Nanobody design against a DUF4411 family protein from Bacteroidota

The most distinctive residue at this site is an aspartate in a loop just past a helix near the target's C-terminus, where side chains from all three CDRs of the starting nanobody meet. The target is a DUF4411 family protein from Bacteroidota, possibly just one domain of it, and the binder is a 117-residue VHH. The structures and binding effects here all come from computation, with no experimental measurement behind them.

Target sequence: MFEEDHIKYCVDANMLIQAWQKYYSPTICPSYWDVLNELGKKGIIFVPELVYEEIEKGEDDLYKWLKNSDIPIKKIDMAVTNCLKKIYAANPNHQYLVSSNQIHSKADPWVIAHAMNENAVVVTKEKKDFIKRQTKIKIPHICDNMGVRWMDDFEFVKELDIKFVCSL

Starting nanobody: QVQLQESGGGLVQPGGSLRLSCAASGFTSRINSMRWYRQAPGEEREFVAFINLLLDTTNYADSVKGRFTISRDNGKNTLYLQMNSLKPEDTAVYFCVARTGSDPLSWGQGTQVTVSS

A model of the two together, with the target as the first chain:
Amino acid sequence: MFEEDHIKYCVDANMLIQAWQKYYSPTICPSYWDVLNELGKKGIIFVPELVYEEIEKGEDDLYKWLKNSDIPIKKIDMAVTNCLKKIYAANPNHQYLVSSNQIHSKADPWVIAHAMNENAVVVTKEKKDFIKRQTKIKIPHICDNMGVRWMDDFEFVKELDIKFVCSL
Amino acid sequence: QVQLQESGGGLVQPGGSLRLSCAASGFTSRINSMRWYRQAPGEEREFVAFINLLLDTTNYADSVKGRFTISRDNGKNTLYLQMNSLKPEDTAVYFCVARTGSDPLSWGQGTQVTVSS
């Protein structure tokens, strides 16, 4: 057998939400969600606990789908908490990811911490824009500072060489 | 970098069968998918078969669907193409192609398949 993949992917909330609402909505591309479920079964992707809780608050069809999926939900424990402490210790500007400015999901720093703990790649729809003020720091900036790989969902589909086929 | 070595090509009569092999080595990143392409003299390379090694899904060109089967051997890092009911138009050099996450694709040297009386 070709070597089993030990690379895992940590899925951010906005990746799932935007896929559901826009580019890969179930009415346009139901196969995308079948693929995500299969990747979950194989342990290739996972969802952090606070990402799941954020989606749960929506109480919508995305939540119902995720609840019934085979995607592992990774709980916060001491190991993940220690990773979060490393994130904040590494750079004082990292605190702005959870600042009272309310621009960021409360799950965002935990996405990075779970990815560090699992040695995983972060999948997020956030962009790494040039920032003039450190209060605008986002997931991609912190991932780069911590040496954590990250990509968006289009890059994720390309990296895993996922093919979608339609019937005409 | 990924090294791909094809084997199993040869001369076969119409209606016959061949099994191509592609041994993969030297990869430092996971191989996510593999493909077979073919090229007849004076023509462009043509897609033949695809397998996603993560999802175990396959796809085939219409011209070979039902006759060719792509598969892999657990533990040998080897890709196969079983070719049945061969026709003269299947005559080509067959290339094994691998994708390790991001581009670029890695190509083998090719193996000649000739279907002729």

Numbering runs sequentially along each chain rather than following an antibody scheme. The aspartate is target Asp161, and it is met by binder Ser33, Arg35, Phe50, Asn52 and Arg99. The site also includes the neighboring Lys158 to Leu160, a helical stretch from Val35 to Lys42, and the target's N-terminus. Each design is compared with the parent sequence, meaning the best one so far, and every mutation is in the binder.

Ser102→Lys, in CDR3, leaves the predicted binding about the same. The serine only grazes target Glu159, and the lysine makes no lasting contact. A positive charge near a glutamate can look attractive, but no stable salt bridge forms, so the parent sequence is unchanged.

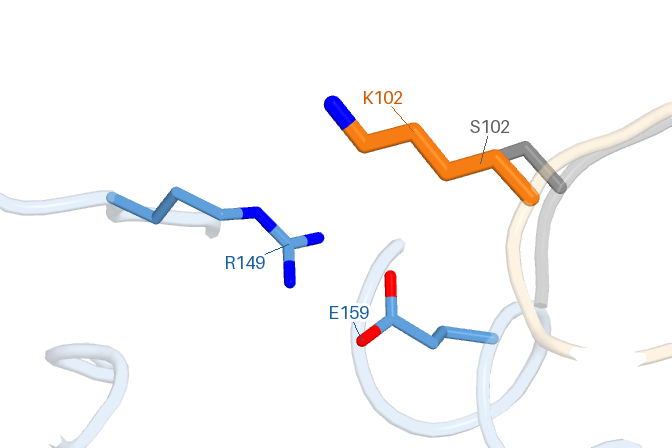
Ser102→Lys near target Arg149 and Glu159, with the old side chain in gray, the new one in orange and target residues in blue. Dashes in these pictures mark polar contacts in a single prediction; the text goes by what most predictions agree on, which may be fewer bonds.

For Pro104→Ala, also in CDR3, the predicted effect is neutral. Neither residue keeps up any contact with the target. Removing a proline can loosen a loop, but that seems to matter little here, and the proline stays.

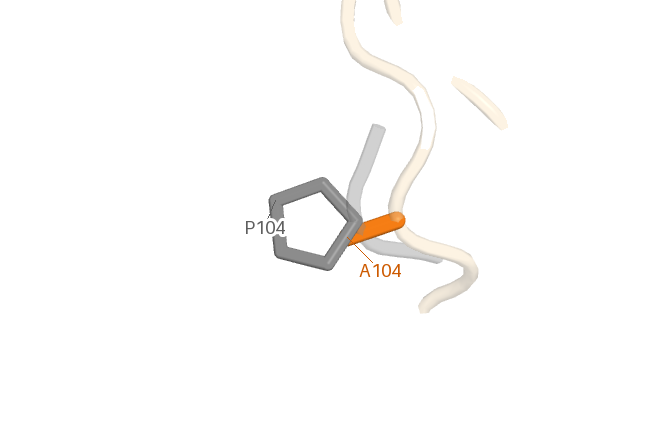
Pro104→Ala, with no target residue close enough to be drawn.

Asn52→Tyr in CDR2 makes the nanobody much less likely to bind, by the model. The asparagine hydrogen bonds to the backbone of target Leu160 and Asp161, whereas the tyrosine variant cannot be placed reliably on the target. A short amide suits close approach to a main chain, and a large ring probably cannot fit the same space or reproduce those bonds.

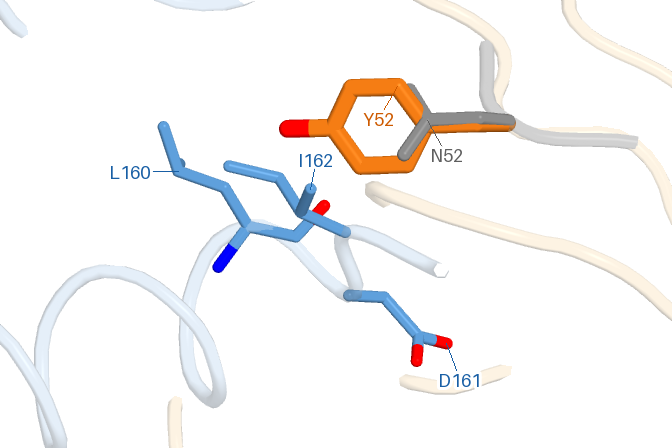
Asn52→Tyr, with the variant laid onto the earlier design's pose beside target Leu160, Asp161 and Ile162.

With Asn32→Trp in CDR1, the predicted effect is negative. Asn32 hydrogen bonds to the backbone of target Glu159 and rests against Leu160. Tryptophan gives up both interactions and lies against Ile7 and Glu159. Elsewhere, binder Arg30 gains a hydrogen bond to the backbone of target Asp5, and binder Arg99 leans on Lys158, but these additions apparently do not cover the loss.

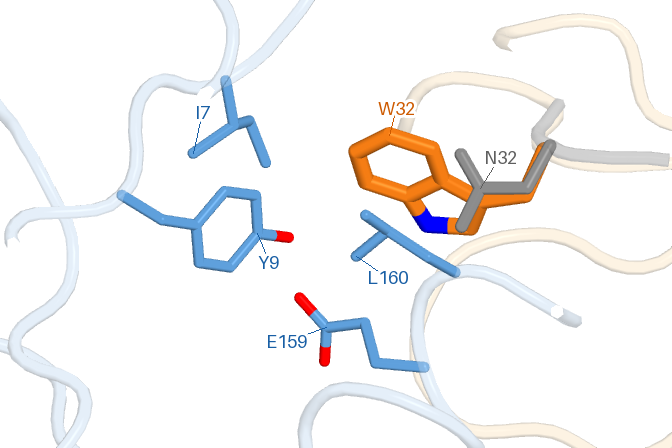
Asn32→Trp among target Ile7, Tyr9, Glu159 and Leu160.

Leu55→Ile in CDR2 makes little predicted difference. Both isomers sit against Val35, Glu38 and Leu39 on the target helix, which suggests that either aliphatic shape will do. Binder Phe27 picks up target Met1 and the backbone of binder Leu54 hydrogen bonds to Lys42, while binder Arg30 loses touch with Ile7. With no net gain, the leucine is retained.

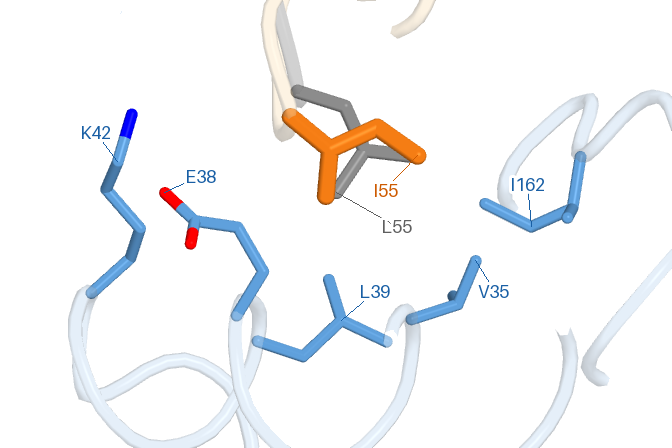
Leu55→Ile beside target Val35, Glu38, Leu39 and Lys42.

The predicted effect of Leu53→Pro, in the same loop, is strongly negative. Leucine makes a hydrophobic contact with target Phe2, and the proline variant yields no trustworthy complex. Proline restricts the backbone and removes its amide hydrogen, so it may distort the turn carrying binder Asn52 and Leu54 as well as weakening the Phe2 contact.

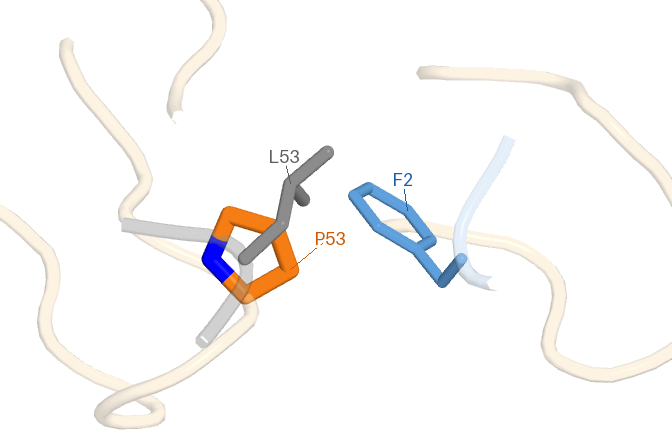
Leu53→Pro next to target Phe2.

Arg99→Gln in CDR3 gives a design that is more likely to bind, by the model. Arginine hydrogen bonds to the backbone of target Lys158, lies against Asp161 and forms a salt bridge with it. Glutamine keeps the backbone bond and the packing but has no charge for the bridge. The contacts alone do not explain the gain. Possibly a second arginine is unnecessary when binder Arg35 already pairs with Asp161. This design becomes the parent sequence, so Gln99 is carried forward.

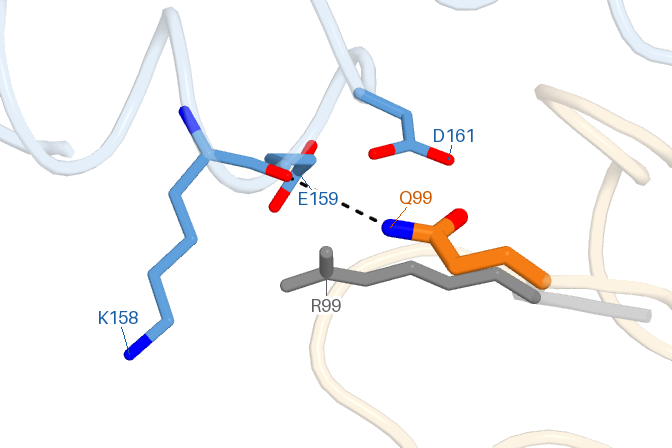
Arg99→Gln with target Lys158, Glu159 and Asp161.

Asn32→Tyr leaves the nanobody less likely to bind than this new parent, by the model. Tyrosine hydrogen bonds to target Tyr9 and touches Glu159 and Leu160, and binder Arg72 gains a salt bridge with Glu3. As with tryptophan, though, the bond to the Glu159 backbone is gone, and polar contacts made elsewhere do not seem to replace it.

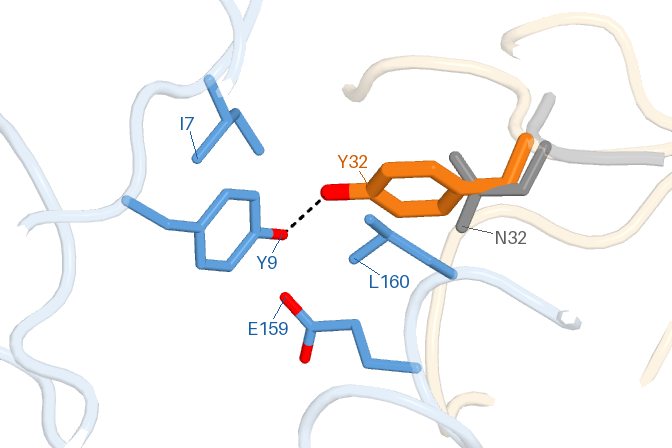
Asn32→Tyr among target Ile7, Tyr9, Glu159 and Leu160.

Gly101→Phe in CDR3 has a large negative predicted effect. Glycine only brushes target Glu159, while phenylalanine reaches Ile7, Tyr9, Val121, Arg149 and Glu159. Binder Arg30 also comes against Glu3, and binder Ile31 forms a main-chain hydrogen bond with Phe2. These extra contacts do not account for the result. The loop may need glycine's flexibility, or the ring may crowd charged groups that are better left in water.

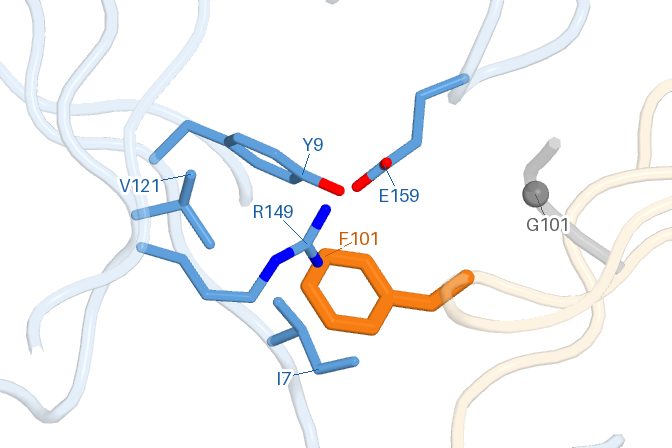
Gly101→Phe with target Ile7, Tyr9, Val121, Arg149 and Glu159.

Asn32→Gln is much less likely to bind, by the model. Glutamine has the same amide on a side chain one methylene longer. It still touches target Leu160 but misses the Glu159 backbone, and binder Gln99 also loses its bond to the Lys158 backbone. Reach evidently matters as well as the functional group, and the disturbance of a neighbor may explain why this drop is so steep.

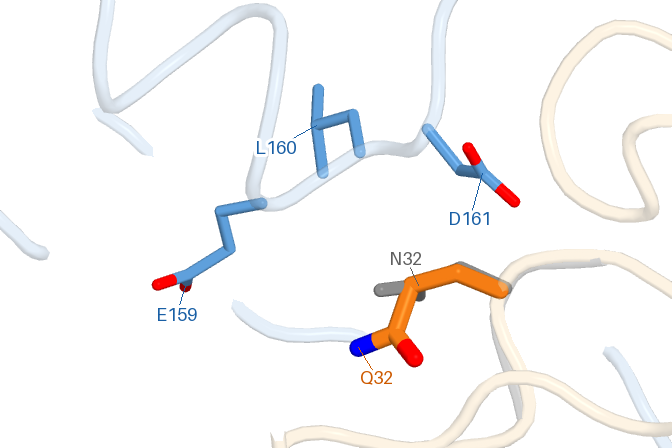
Asn32→Gln beside target Glu159, Leu160 and Asp161.

For Asn32→Ile, the predicted effect is negative. Isoleucine preserves the contact with target Leu160, but its side chain cannot hydrogen bond. Tryptophan, tyrosine, glutamine and isoleucine all lose the bond to the Glu159 backbone and all fare worse, which makes that bond the likeliest reason asparagine is favored.

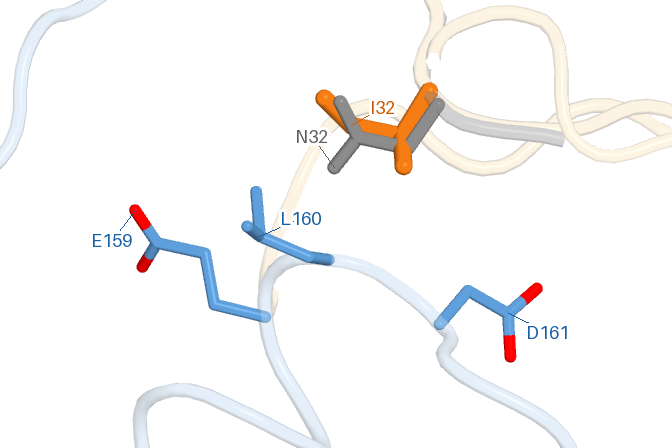
Asn32→Ile beside target Glu159, Leu160 and Asp161.

Leu54→Trp in CDR2 comes out far less likely to bind, by the model. The leucine nestles against target Ile44 and Leu160, a good hydrophobic match. With tryptophan, no dependable binding arrangement emerges, plausibly because the indole is too large for that space.

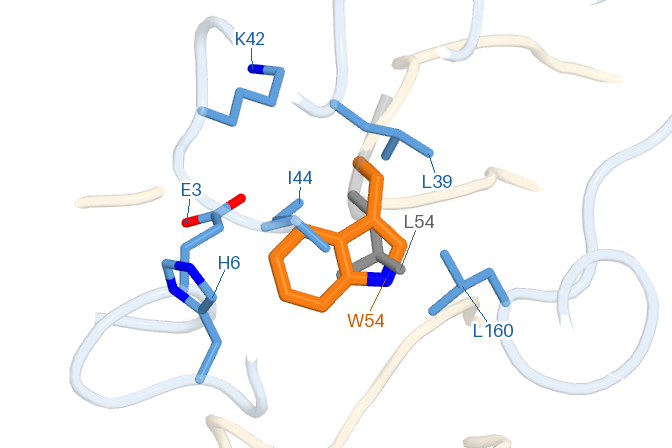
Leu54→Trp with target residues including Leu39, Lys42, Ile44 and Leu160.

The predicted effect of Leu54→Phe is strongly negative. Phenylalanine retains the contacts with target Ile44 and Leu160 and adds Leu39, so lost partners are not the explanation. A rigid, flat ring may simply fit among these aliphatic side chains less well than a branched leucine does.

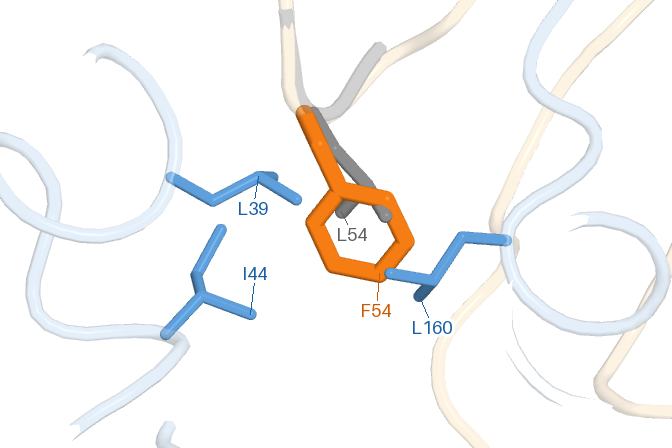
Leu54→Phe among target Leu39, Ile44 and Leu160.

With Leu55→Phe, the design is much less likely to bind, by the model. The ring keeps target Glu38 and Leu39 but trades Val35 for Lys42, and binder Leu54 loses contact with Ile44. Since isoleucine is tolerated here, the likely problem is bulk that shifts the tip of CDR2 out of place.

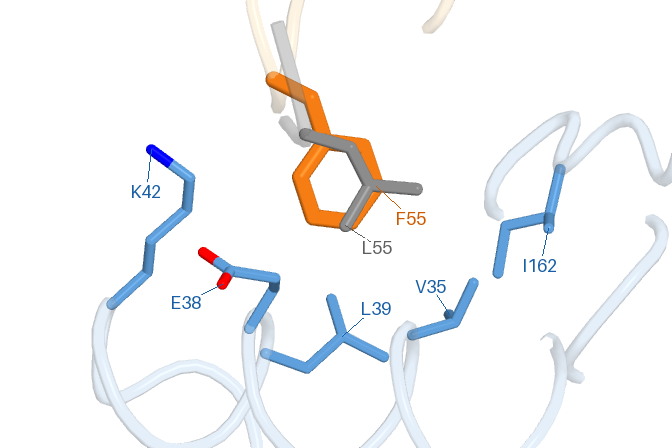
Leu55→Phe beside target Val35, Glu38, Leu39 and Lys42.

Leu54→Tyr has a sharply negative predicted effect. In place of leucine's fit against target Ile44 and Leu160, there is no convincing placement of the nanobody. Burying a hydroxyl could add a penalty, but phenylalanine also does badly without one, so aromatic size and shape are the more probable common cause.

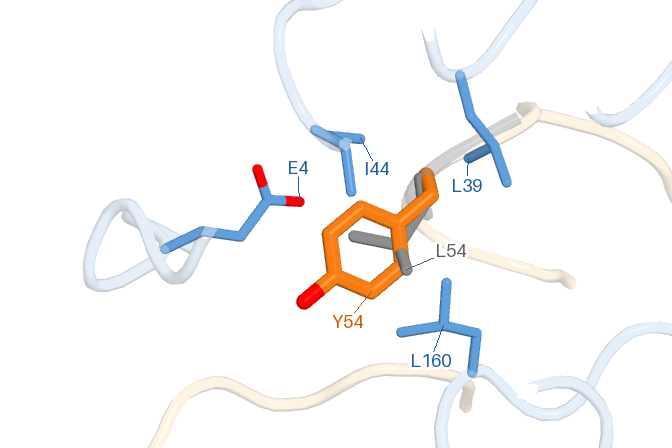
Leu54→Tyr with target Glu4, Leu39, Ile44 and Leu160.

Ser102→Arg is about as likely to bind as the parent sequence, by the model. Serine's faint contact with target Glu159 gives way to an arginine close to the similarly charged Arg149. Any repulsion seems to cost little. Together with the lysine result, this suggests a permissive position at the rim of the interface, and serine remains.

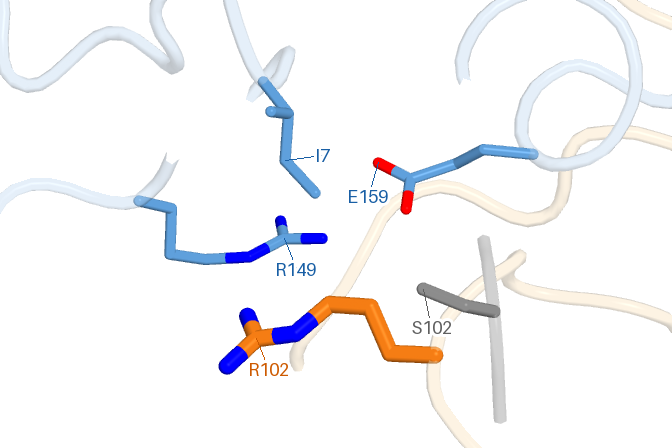
Ser102→Arg near target Ile7, Arg149 and Glu159, with the old binder laid onto the new pose.

For Asn59→Leu in CDR2, the predicted effect is positive. Asparagine has no consistent partner on the target, whereas leucine settles against Lys163 and Val165. Valine and the hydrocarbon stem of lysine both offer nonpolar surface, so leucine probably extends the interface without sacrificing an existing interaction. This mutation is kept.

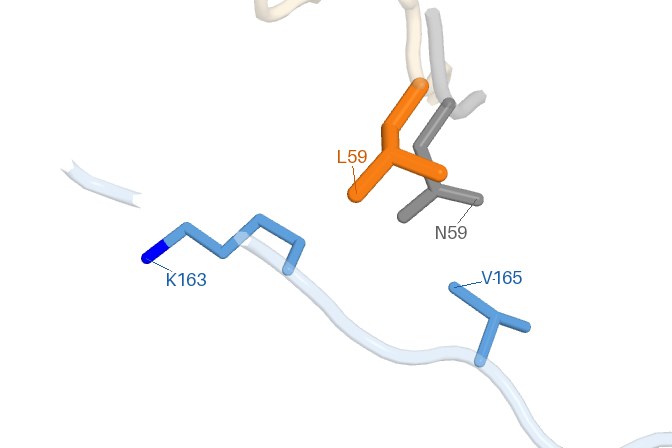
Asn59→Leu beside target Lys163 and Val165.

The best design overall combines Arg99→Gln and Asn59→Leu. It is far more likely to bind than the starting nanobody, by the model, and its interface is predicted with confidence.

Final nanobody: QVQLQESGGGLVQPGGSLRLSCAASGFTSRINSMRWYRQAPGEEREFVAFINLLLDTTLYADSVKGRFTISRDNGKNTLYLQMNSLKPEDTAVYFCVAQTGSDPLSWGQGTQVTVSS

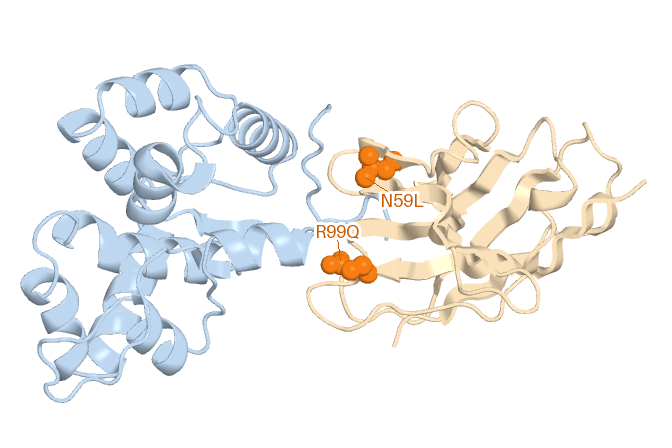
The whole final complex, with the target in pale blue, the binder in pale orange and the mutated side chains Leu59 and Gln99 as orange spheres.

What the predictions favor on this target is, above all, precise hydrogen bonding to the backbone from Lys158 to Asp161. The binder supplies it with amides: Asn32 to Glu159, Asn52 to Leu160 and Asp161, and Gln99 to Lys158 and, in the final complex, Glu159. Binder Ser33, Arg35 and Phe50 surround target Asp161, and binder Asp56 pairs with Lys42, although the importance of these residues is untested.

Around that polar center, the predictions favor medium-sized aliphatic side chains on the binder. That means Leu53 against target Phe2, Leu54 against Ile44 and Leu160, leucine or isoleucine at 55 against the helix bearing Val35 and Leu39, and Leu59 against Lys163 and Val165. Binder positions 102 and 104 appear to offer little. The changes to avoid are aromatic rings at 32, 52, 54, 55 and 101, proline at 53, and any replacement at 32 that gives up the backbone bond, even one as similar as glutamine.